Q: The target is an SseB family protein from Miniimonas arenae, with this sequence: MAEPRRATPLEVAIRRATQGRVPTEVAVWSLYVATVFVLTPMTESGAPAPEGVQPLVLHREGKPFLAAFTHPDRVHPQFGEGRAVASLPGSVLLGAGAPEVGVVVNPATDIGFELPAEGLMAFRAVVQGPPPEEEGAAG

The binder is a nanobody, starting from this sequence: EVQLQASGGGLVQAGGSLRLSCAASRSISSFYSMGWYRQAPGKQRELVASILSGGFTSYPDSVKGRFAISRDNAENTVYLQMNSLKPEDTAVYYCNTRLRSGREFWGQGTQVTVSS

Backbone model:
């Protein structure tokens, strides 16, 4: 039997948050600082498409989520057809997407983590801080 | 070992609707994913809907907004609701499941024919 891959720090944080051992925000911040993997369209040569990284979008109850994975071995082969695996910083993932789009990590697994669009928008506000009030227009 | 039974196909006029069913021989709540594929004569089989454990769905642009996949864990059945059908949707439709191990199982096809 092959030895299992060691859990990543992000996977540990997700598991602890799911178990109620740490607040959910710990998993979100762990995601923010991690490197994550996404599925993106590719050219016929197997390279990522020139439009840049476009993570796979999944829907649940009509709501869209950008899909991300903690490791390439979490990628389900069904989703890999016609797509390349690309890595990107979690901070980039959490800043991407339209306001109504959430994020789901490792969907359909026991180390899955979901951040609905409302929670993601709240997190973005914390990271960016309040808008500057002194941004004045010169008359 | 998983056995899948697809049903619900038939003849329908363009603009009409059909609902396909795929009954599984064991609990579908333990599957990683289930999906519907179709294959028209002379064409390669293509994915038209998928649903993951947890309820996440995905569709190609060709059917997005017209097809909806859903599941009923109590009946171990996955459905494909097909609305606004077009003649180009004519194909044999297959359901499929994939376990977390990567093992894949396929059902028998059910014919959908959309007349103009």
């Amino acid at each position: 039997m092959a030895e299992p891959r060691r859990a990543t720090p992000l996977e540990v944080a997700i598991r602890r948050a799911t178990q109620g051992r740490v607040p959910t925000e710990v998993a979100v911040w762990s995601l923010y600082v991690a490197t994550v993997f996404v599925l993106t369209p590719m050219t016929e040569s197997g390279a990522p498409a020139p439009e840049g990284v476009q993570p796979l979008v999944l829907h649940r109850e009509g709501k869209p989520f950008l899909a991300a994975f903690t490791h390439p071995d979490r990628v389900h082969p069904q989703f890999g057809e016609g797509r390349a695996v690309a890595s990107l910083p979690g901070s980039v993932l959490l800043g991407a997407g339209a306001p109504e789009v959430g994020v789901v990590v490792n969907p359909a697994t026991d180390i899955g983590f979901e951040l609905p669009a409302e929670g993601l928008m709240a997190f973005r506000a914390v990271v960016q801080g309040p808008p500057p009030e002194e941004e004045g227009a010169a008359g | 070992e998983v056995q899948l039974q697809a049903s619900g196909g038939g003849l329908v006029q363009a603009g009409g609707s059909l609902r396909l069913s795929c009954a599984a021989s064991r609990s579908i709540s333990s599957f990683y994913s289930m999906g519907w594929y179709r294959q028209a004569p002379g064409k390669q089989r293509e994915l038209v809907a998928s649903i993951l454990s947890g309820g996440f769905t995905s569709y190609p642009d060709s059917v997005k907004g017209r097809f909806a996949i859903s599941r009923d864990n109590a009946e171990n059945t996955v459905y494909l609701q097909m609305n606004s059908l077009k003649p180009e949707d004519t194909a044999v439709y297959y359901c499929n499941t994939r376990l977390r191990s990567g093992r894949e199982f396929w059902g028998q096809g059910t014919q959908v024919t959309v007349s103009s």

How does it sit on the target?

A: It has no reliable placement. All structures and binding outcomes here are computed, not measured. Numbering is sequential along each chain, not an antibody scheme. Each trial is compared with the baseline, the best design so far.

Q: Tell me whether binder Thr57 to Leu, in CDR2, leaves predicted binding better or worse than the baseline.

A: Worse. Leucine trades a small hydroxyl-bearing side chain for a larger hydrophobic one, but neither version docks clearly enough to show why that matters.

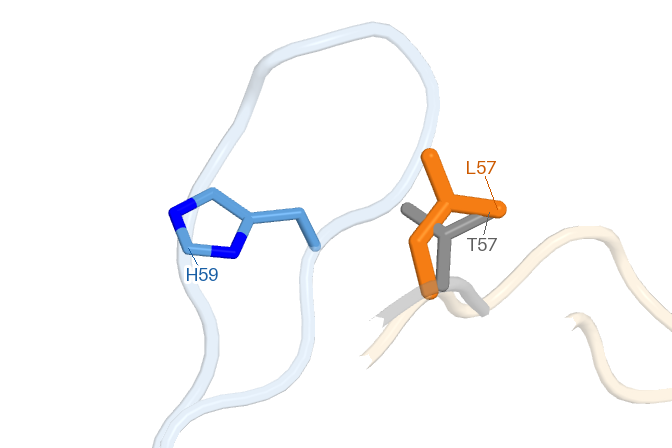
Thr57 to Leu near target His59, with the old side chain gray, the new one orange and the target's residues blue. Throughout, dashed lines are the polar contacts of just the one model drawn; the text follows the consensus of the predictions, so the two can differ.

Q: Does predicted binding survive Gly55 to Ser, in the same loop, intact?

A: No, it weakens. Glycine may allow a backbone turn that serine strains, though there is no dependable pose to check.

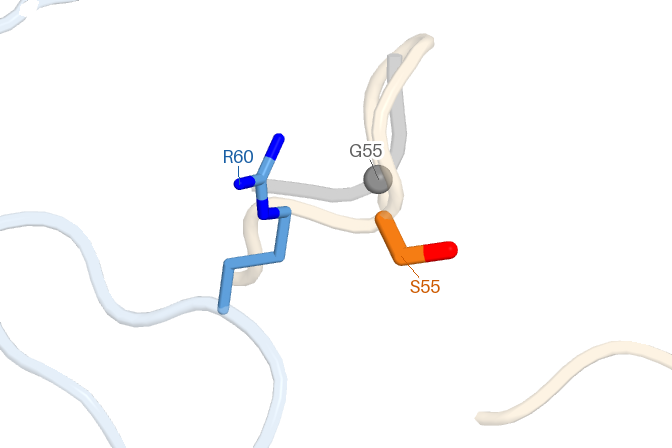
Gly55 to Ser, with target Arg60.

Q: Is modelled binding impaired by Tyr32 to Leu, in CDR1?

A: Yes, impaired. The aromatic ring and its hydroxyl are gone, and the binder's placement remains uncertain.

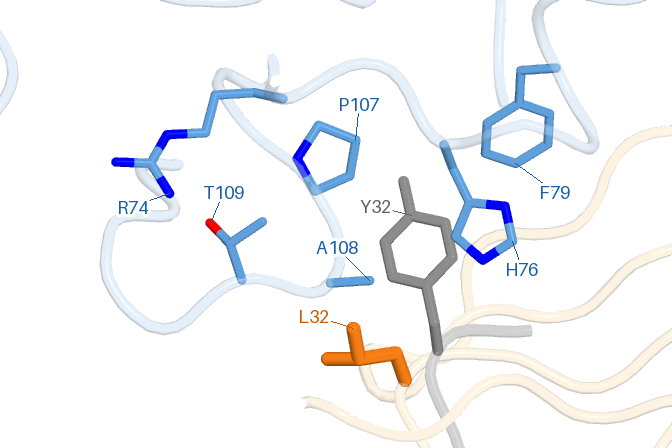
Tyr32 to Leu, with target residues including His76, Phe79 and Ala108.

Q: Is binder Tyr32 to Trp predicted to bind better or worse?

A: Worse, again without a settled pose. Aromatic character alone seems insufficient to replace tyrosine.

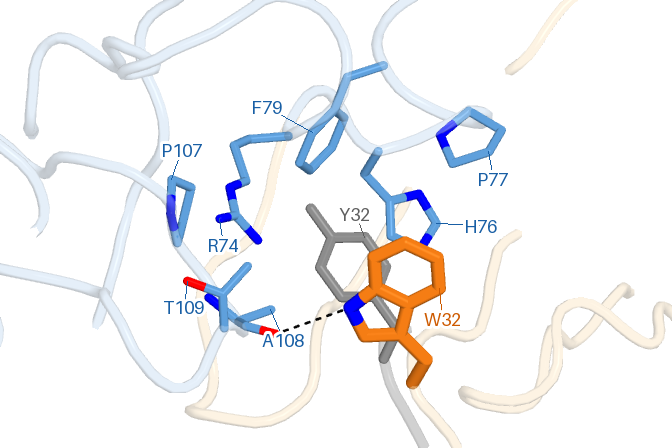
Tyr32 to Trp, with target residues including His76, Pro77 and Phe79.

Q: Does modelled binding survive Phe56 to Asp, in CDR2?

A: No, it weakens. A hydrophobic ring becomes a small negative group that is costly to bury, but neither design offers trustworthy contacts.

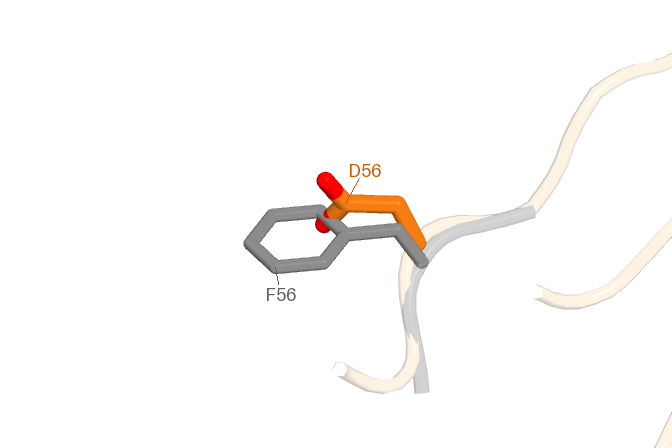
Phe56 to Asp, with the old binder laid onto the new pose and no target residue close enough to draw.

Q: Is predicted binding impaired by Leu52 to Ser, also in CDR2?

A: Yes, impaired. Losing hydrophobic surface may be the cause, although the docking is unresolved in both versions.

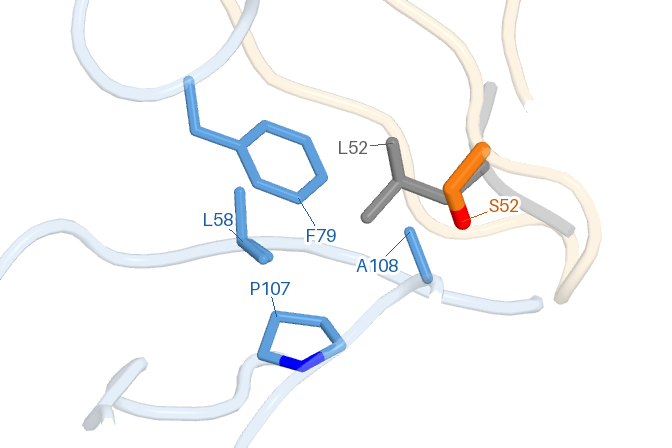
Leu52 to Ser, with target Leu58, Phe79, Pro107 and Ala108.

Q: Tell me whether Ser33 to Asn, in CDR1, makes expected binding better or worse.

A: Worse. The side chain stays polar but grows, and no reliable pose explains the loss.

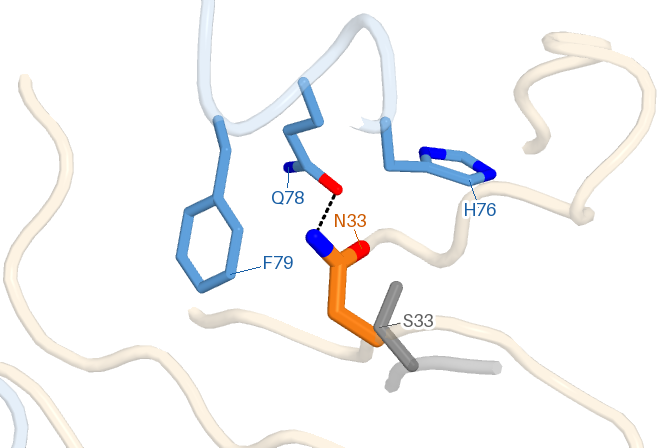
Ser33 to Asn, with target His76, Gln78 and Phe79.

Q: Does predicted binding hold up under binder Phe56 to Gln?

A: No, it weakens, with placement still uncertain. Neutral glutamine loses as aspartate does, suggesting that the missing ring matters, beyond any effect of charge.

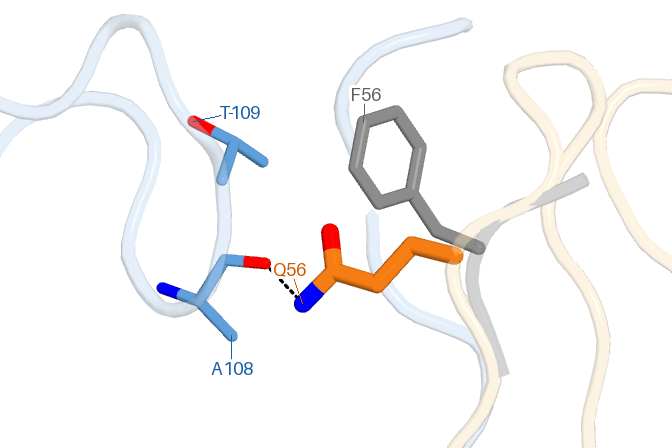
Phe56 to Gln, with the old binder laid onto the new pose and target Ala108 and Thr109 drawn.

Q: Is modelled binding impaired by Tyr32 to Ile in CDR1 together with Ser50 to His in CDR2?

A: No, it's preserved at about the same level. One position loses a ring and the other gains one, but their effects cannot be separated and no clear pose emerges. The starting design remains the baseline.

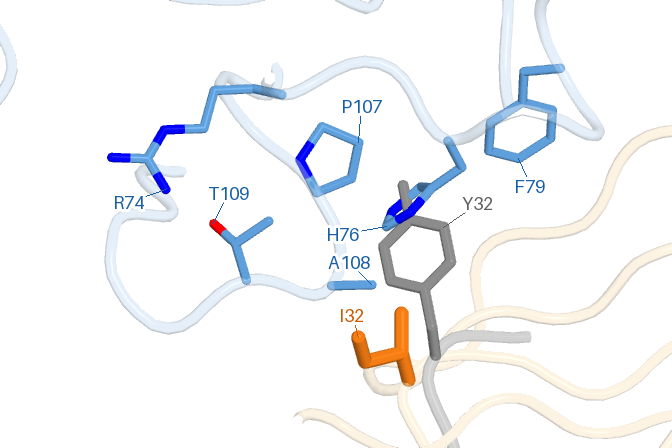
Tyr32 to Ile, with target residues including His76, Phe79 and Ala108.

Q: Does Arg100 to Phe, in CDR3, leave predicted binding better or worse?

A: Worse. A flexible, positive hydrogen-bond donor becomes a nonpolar ring. With neither design firmly placed, no particular contact can be blamed.

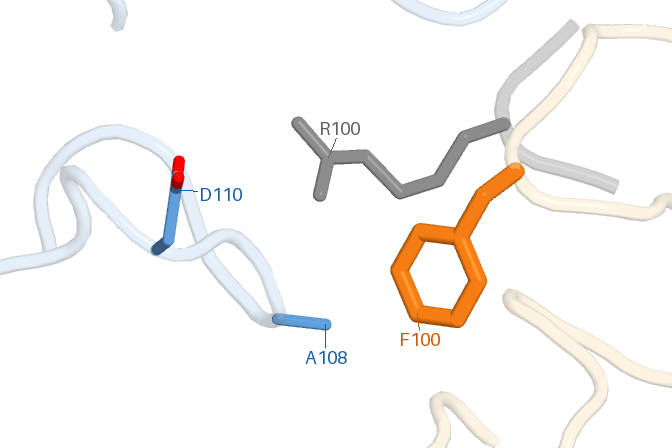
Arg100 to Phe, with target Ala108 and Asp110.

Q: Does expected binding survive Ser53 to Val plus Gly54 to Phe, in CDR2?

A: No, it weakens. Both substitutions add hydrophobic bulk and may restrict the loop. Either could be responsible, and the pose stays unresolved.

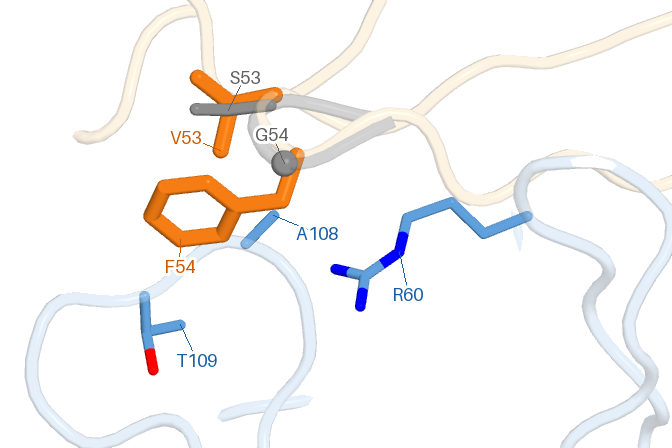
Ser53 to Val and Gly54 to Phe, with target Arg60, Ala108 and Thr109.

Q: Is predicted binding impaired by Arg98 to Tyr, in CDR3?

A: Not at all; it's enhanced. The binder now takes a defined position, with Tyr98 resting against target His76 and Pro77. A flat aromatic side chain plausibly fits those two rings better than a flexible, charged arginine. Tyr98 is carried forward in the new baseline.

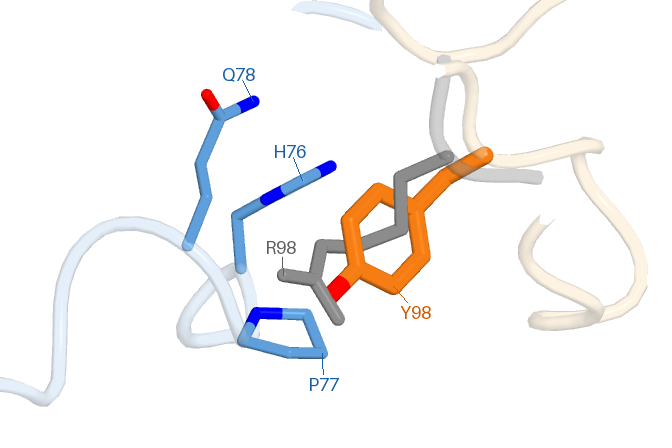
Arg98 to Tyr, with target His76, Pro77 and Gln78.

Q: Tell me whether binder Ser33 to Gly leaves modelled binding better or worse than that baseline.

A: Neither; it looks about equal. Ser33 hydrogen-bonds to target Gln78, whereas glycine makes no consistent contact. Binder Tyr32 also loses touch with target Thr109, while binder Tyr98 gains packing against Gln78, perhaps compensating. The serine's bond seems dispensable, but the baseline is unchanged.

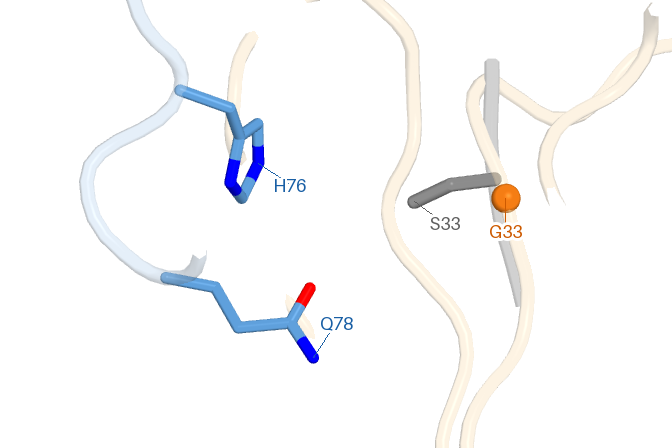
Ser33 to Gly, with target His76 and Gln78.

Q: Does predicted binding survive binder Leu52 to Lys intact?

A: No, it weakens sharply. Leu52 nestles against target Phe79, Pro107 and Ala108, and with lysine the binder loses its defined pose. That nonpolar patch offers little to offset a buried charge. Since serine also loses here, the position probably needs a hydrophobic side chain.

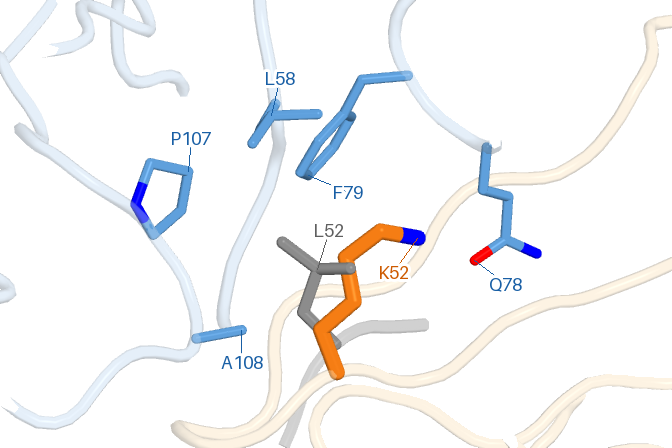
Leu52 to Lys, with target residues including Phe79, Pro107 and Ala108.

Q: Is modelled binding impaired by binder Ser33 to His combined with Phe56 to Ile?

A: Yes, severely. In the baseline, Ser33 bonds to target Gln78, and Phe56 lies against target Leu58, Arg60, Phe65 and Val104. The variant has no dependable placement. Histidine may crowd Gln78, and isoleucine may not cover the ring's broad, mostly hydrophobic site. The latter fits the other losses at binder position 56, but this trial isolates neither substitution.

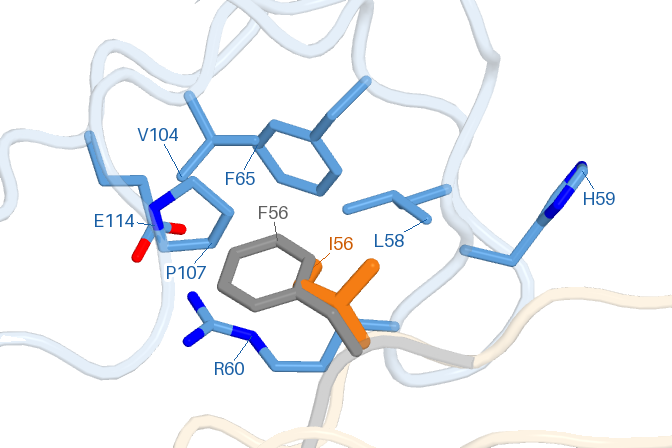
Phe56 to Ile, with the variant laid onto the earlier design's pose and target residues including Leu58, Arg60, Phe65 and Val104.

Q: Do Ile28 to Leu in CDR1 and Ser58 to Tyr in CDR2 together leave predicted binding better or worse?

A: Far better. Binder Ser58 only grazes target Val57, Leu58 and Phe79. Tyrosine packs against target Leu56, Leu58, Phe79 and Arg83, and hydrogen-bonds to that arginine. Its ring can cover nonpolar surface while its hydroxyl meets a polar partner. Elsewhere, target Gln78 gains a hydrogen bond from binder Ser50 and packing from binder Tyr98.

Binder position 28 makes no consistent target contact before or after. The contacts therefore point toward Tyr58, though without separate variants the gain belongs to the pair. Both substitutions enter the baseline.

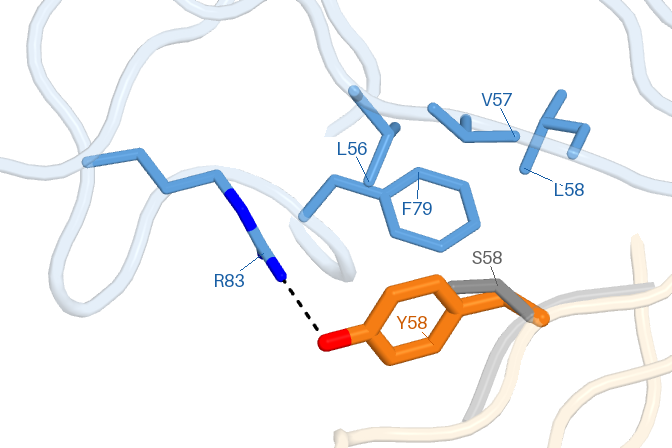
Ser58 to Tyr, with target Leu56, Val57, Leu58, Phe79 and Arg83.

Q: Does modelled binding survive Ser30 to Asn, in CDR1?

A: Yes, and it improves. Neither side chain steadily touches the target, so direct contacts do not explain the gain. Nearby binder Tyr32 picks up packing against target Phe79, which may reflect a shift in the loop. Asn30 joins the baseline.

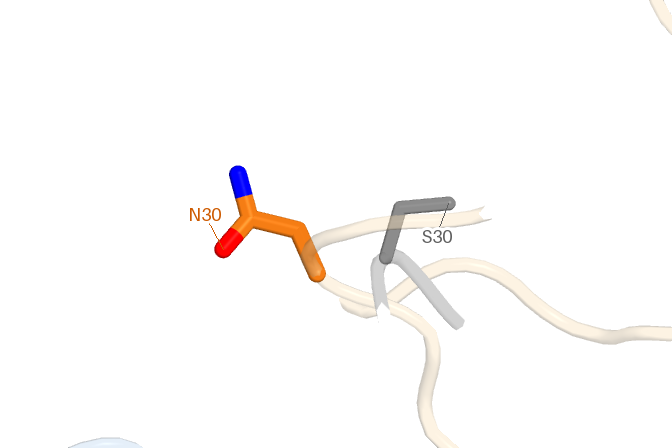
Ser30 to Asn, with the old binder laid onto the new pose and no target residue near enough to draw.

Q: Is predicted binding impaired by Gly54 to Gln, in CDR2?

A: No, it's preserved, roughly unchanged. The backbone hydrogen bond to target Arg60 persists. Glutamine adds packing against target Ala108 and a hydrogen bond to its backbone, but binder Ser53 loses its own contact with Ala108. The gain and loss may cancel, and the baseline keeps Gly54.

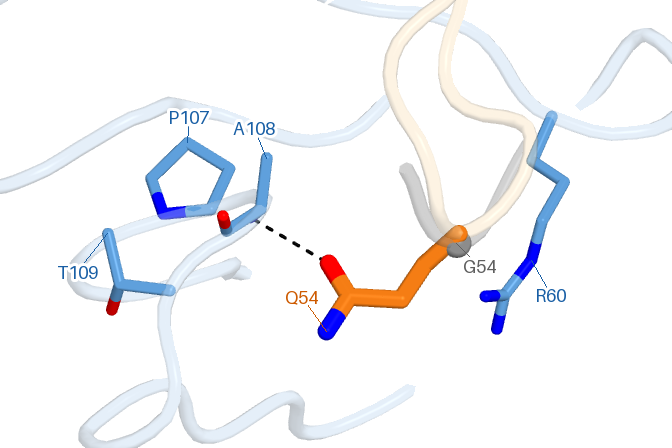
Gly54 to Gln, with target Arg60, Pro107, Ala108 and Thr109.

Q: Which design is best overall?

A: The one carrying Ile28 to Leu, Ser30 to Asn, Ser58 to Tyr and Arg98 to Tyr. It is predicted to bind far better than the start, with a confidently modelled interface. Its sequence is: EVQLQASGGGLVQAGGSLRLSCAASRSLSNFYSMGWYRQAPGKQRELVASILSGGFTYYPDSVKGRFAISRDNAENTVYLQMNSLKPEDTAVYYCNTYLRSGREFWGQGTQVTVSS

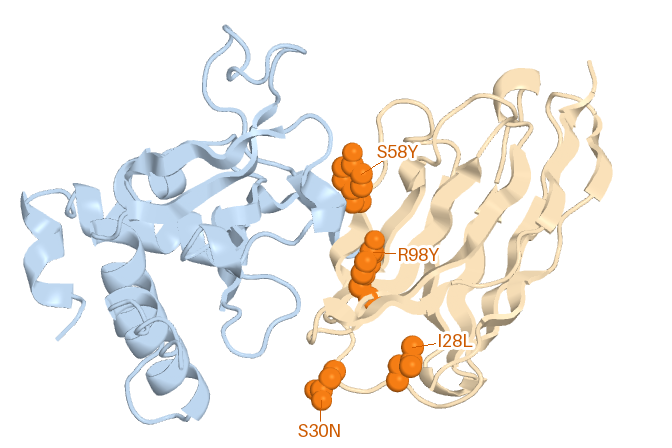
The whole final complex, with the target pale blue, the binder pale orange and side chains that differ from the start as orange spheres.

Q: What does this target want from a binder?

A: The predictions favor a hydrophobic and aromatic CDR2. Binder Leu52 covers target Phe79, Pro107 and Ala108, and binder Phe56 fills the site around target Leu58, Phe65 and Val104. Binder Tyr58 spans target Leu56, Leu58 and Phe79 while bonding to Arg83. From the other loops, binder Tyr32 and Tyr98 both bring rings against target His76.

Hydrogen bonds complement that packing. Binder Ser33, Ser50 and framework Tyr37 engage target Gln78, although Ser33's bond appears expendable. Binder Thr57 bonds to the backbone of target His59, the backbone of binder Gly54 to target Arg60, and binder Arg100 to the backbone of target Ala108.

On the binder, the predictions argue against polar or charged replacements for Leu52 and Phe56, and against pairing His33 with Ile56. With less structural support, they also disfavor leucine or tryptophan at 32, asparagine at 33, serine at 55, leucine at 57, phenylalanine at 100, and Val53 paired with Phe54. They favor judging each loop as a whole, since a new contact may bring no gain when a neighbor loses one.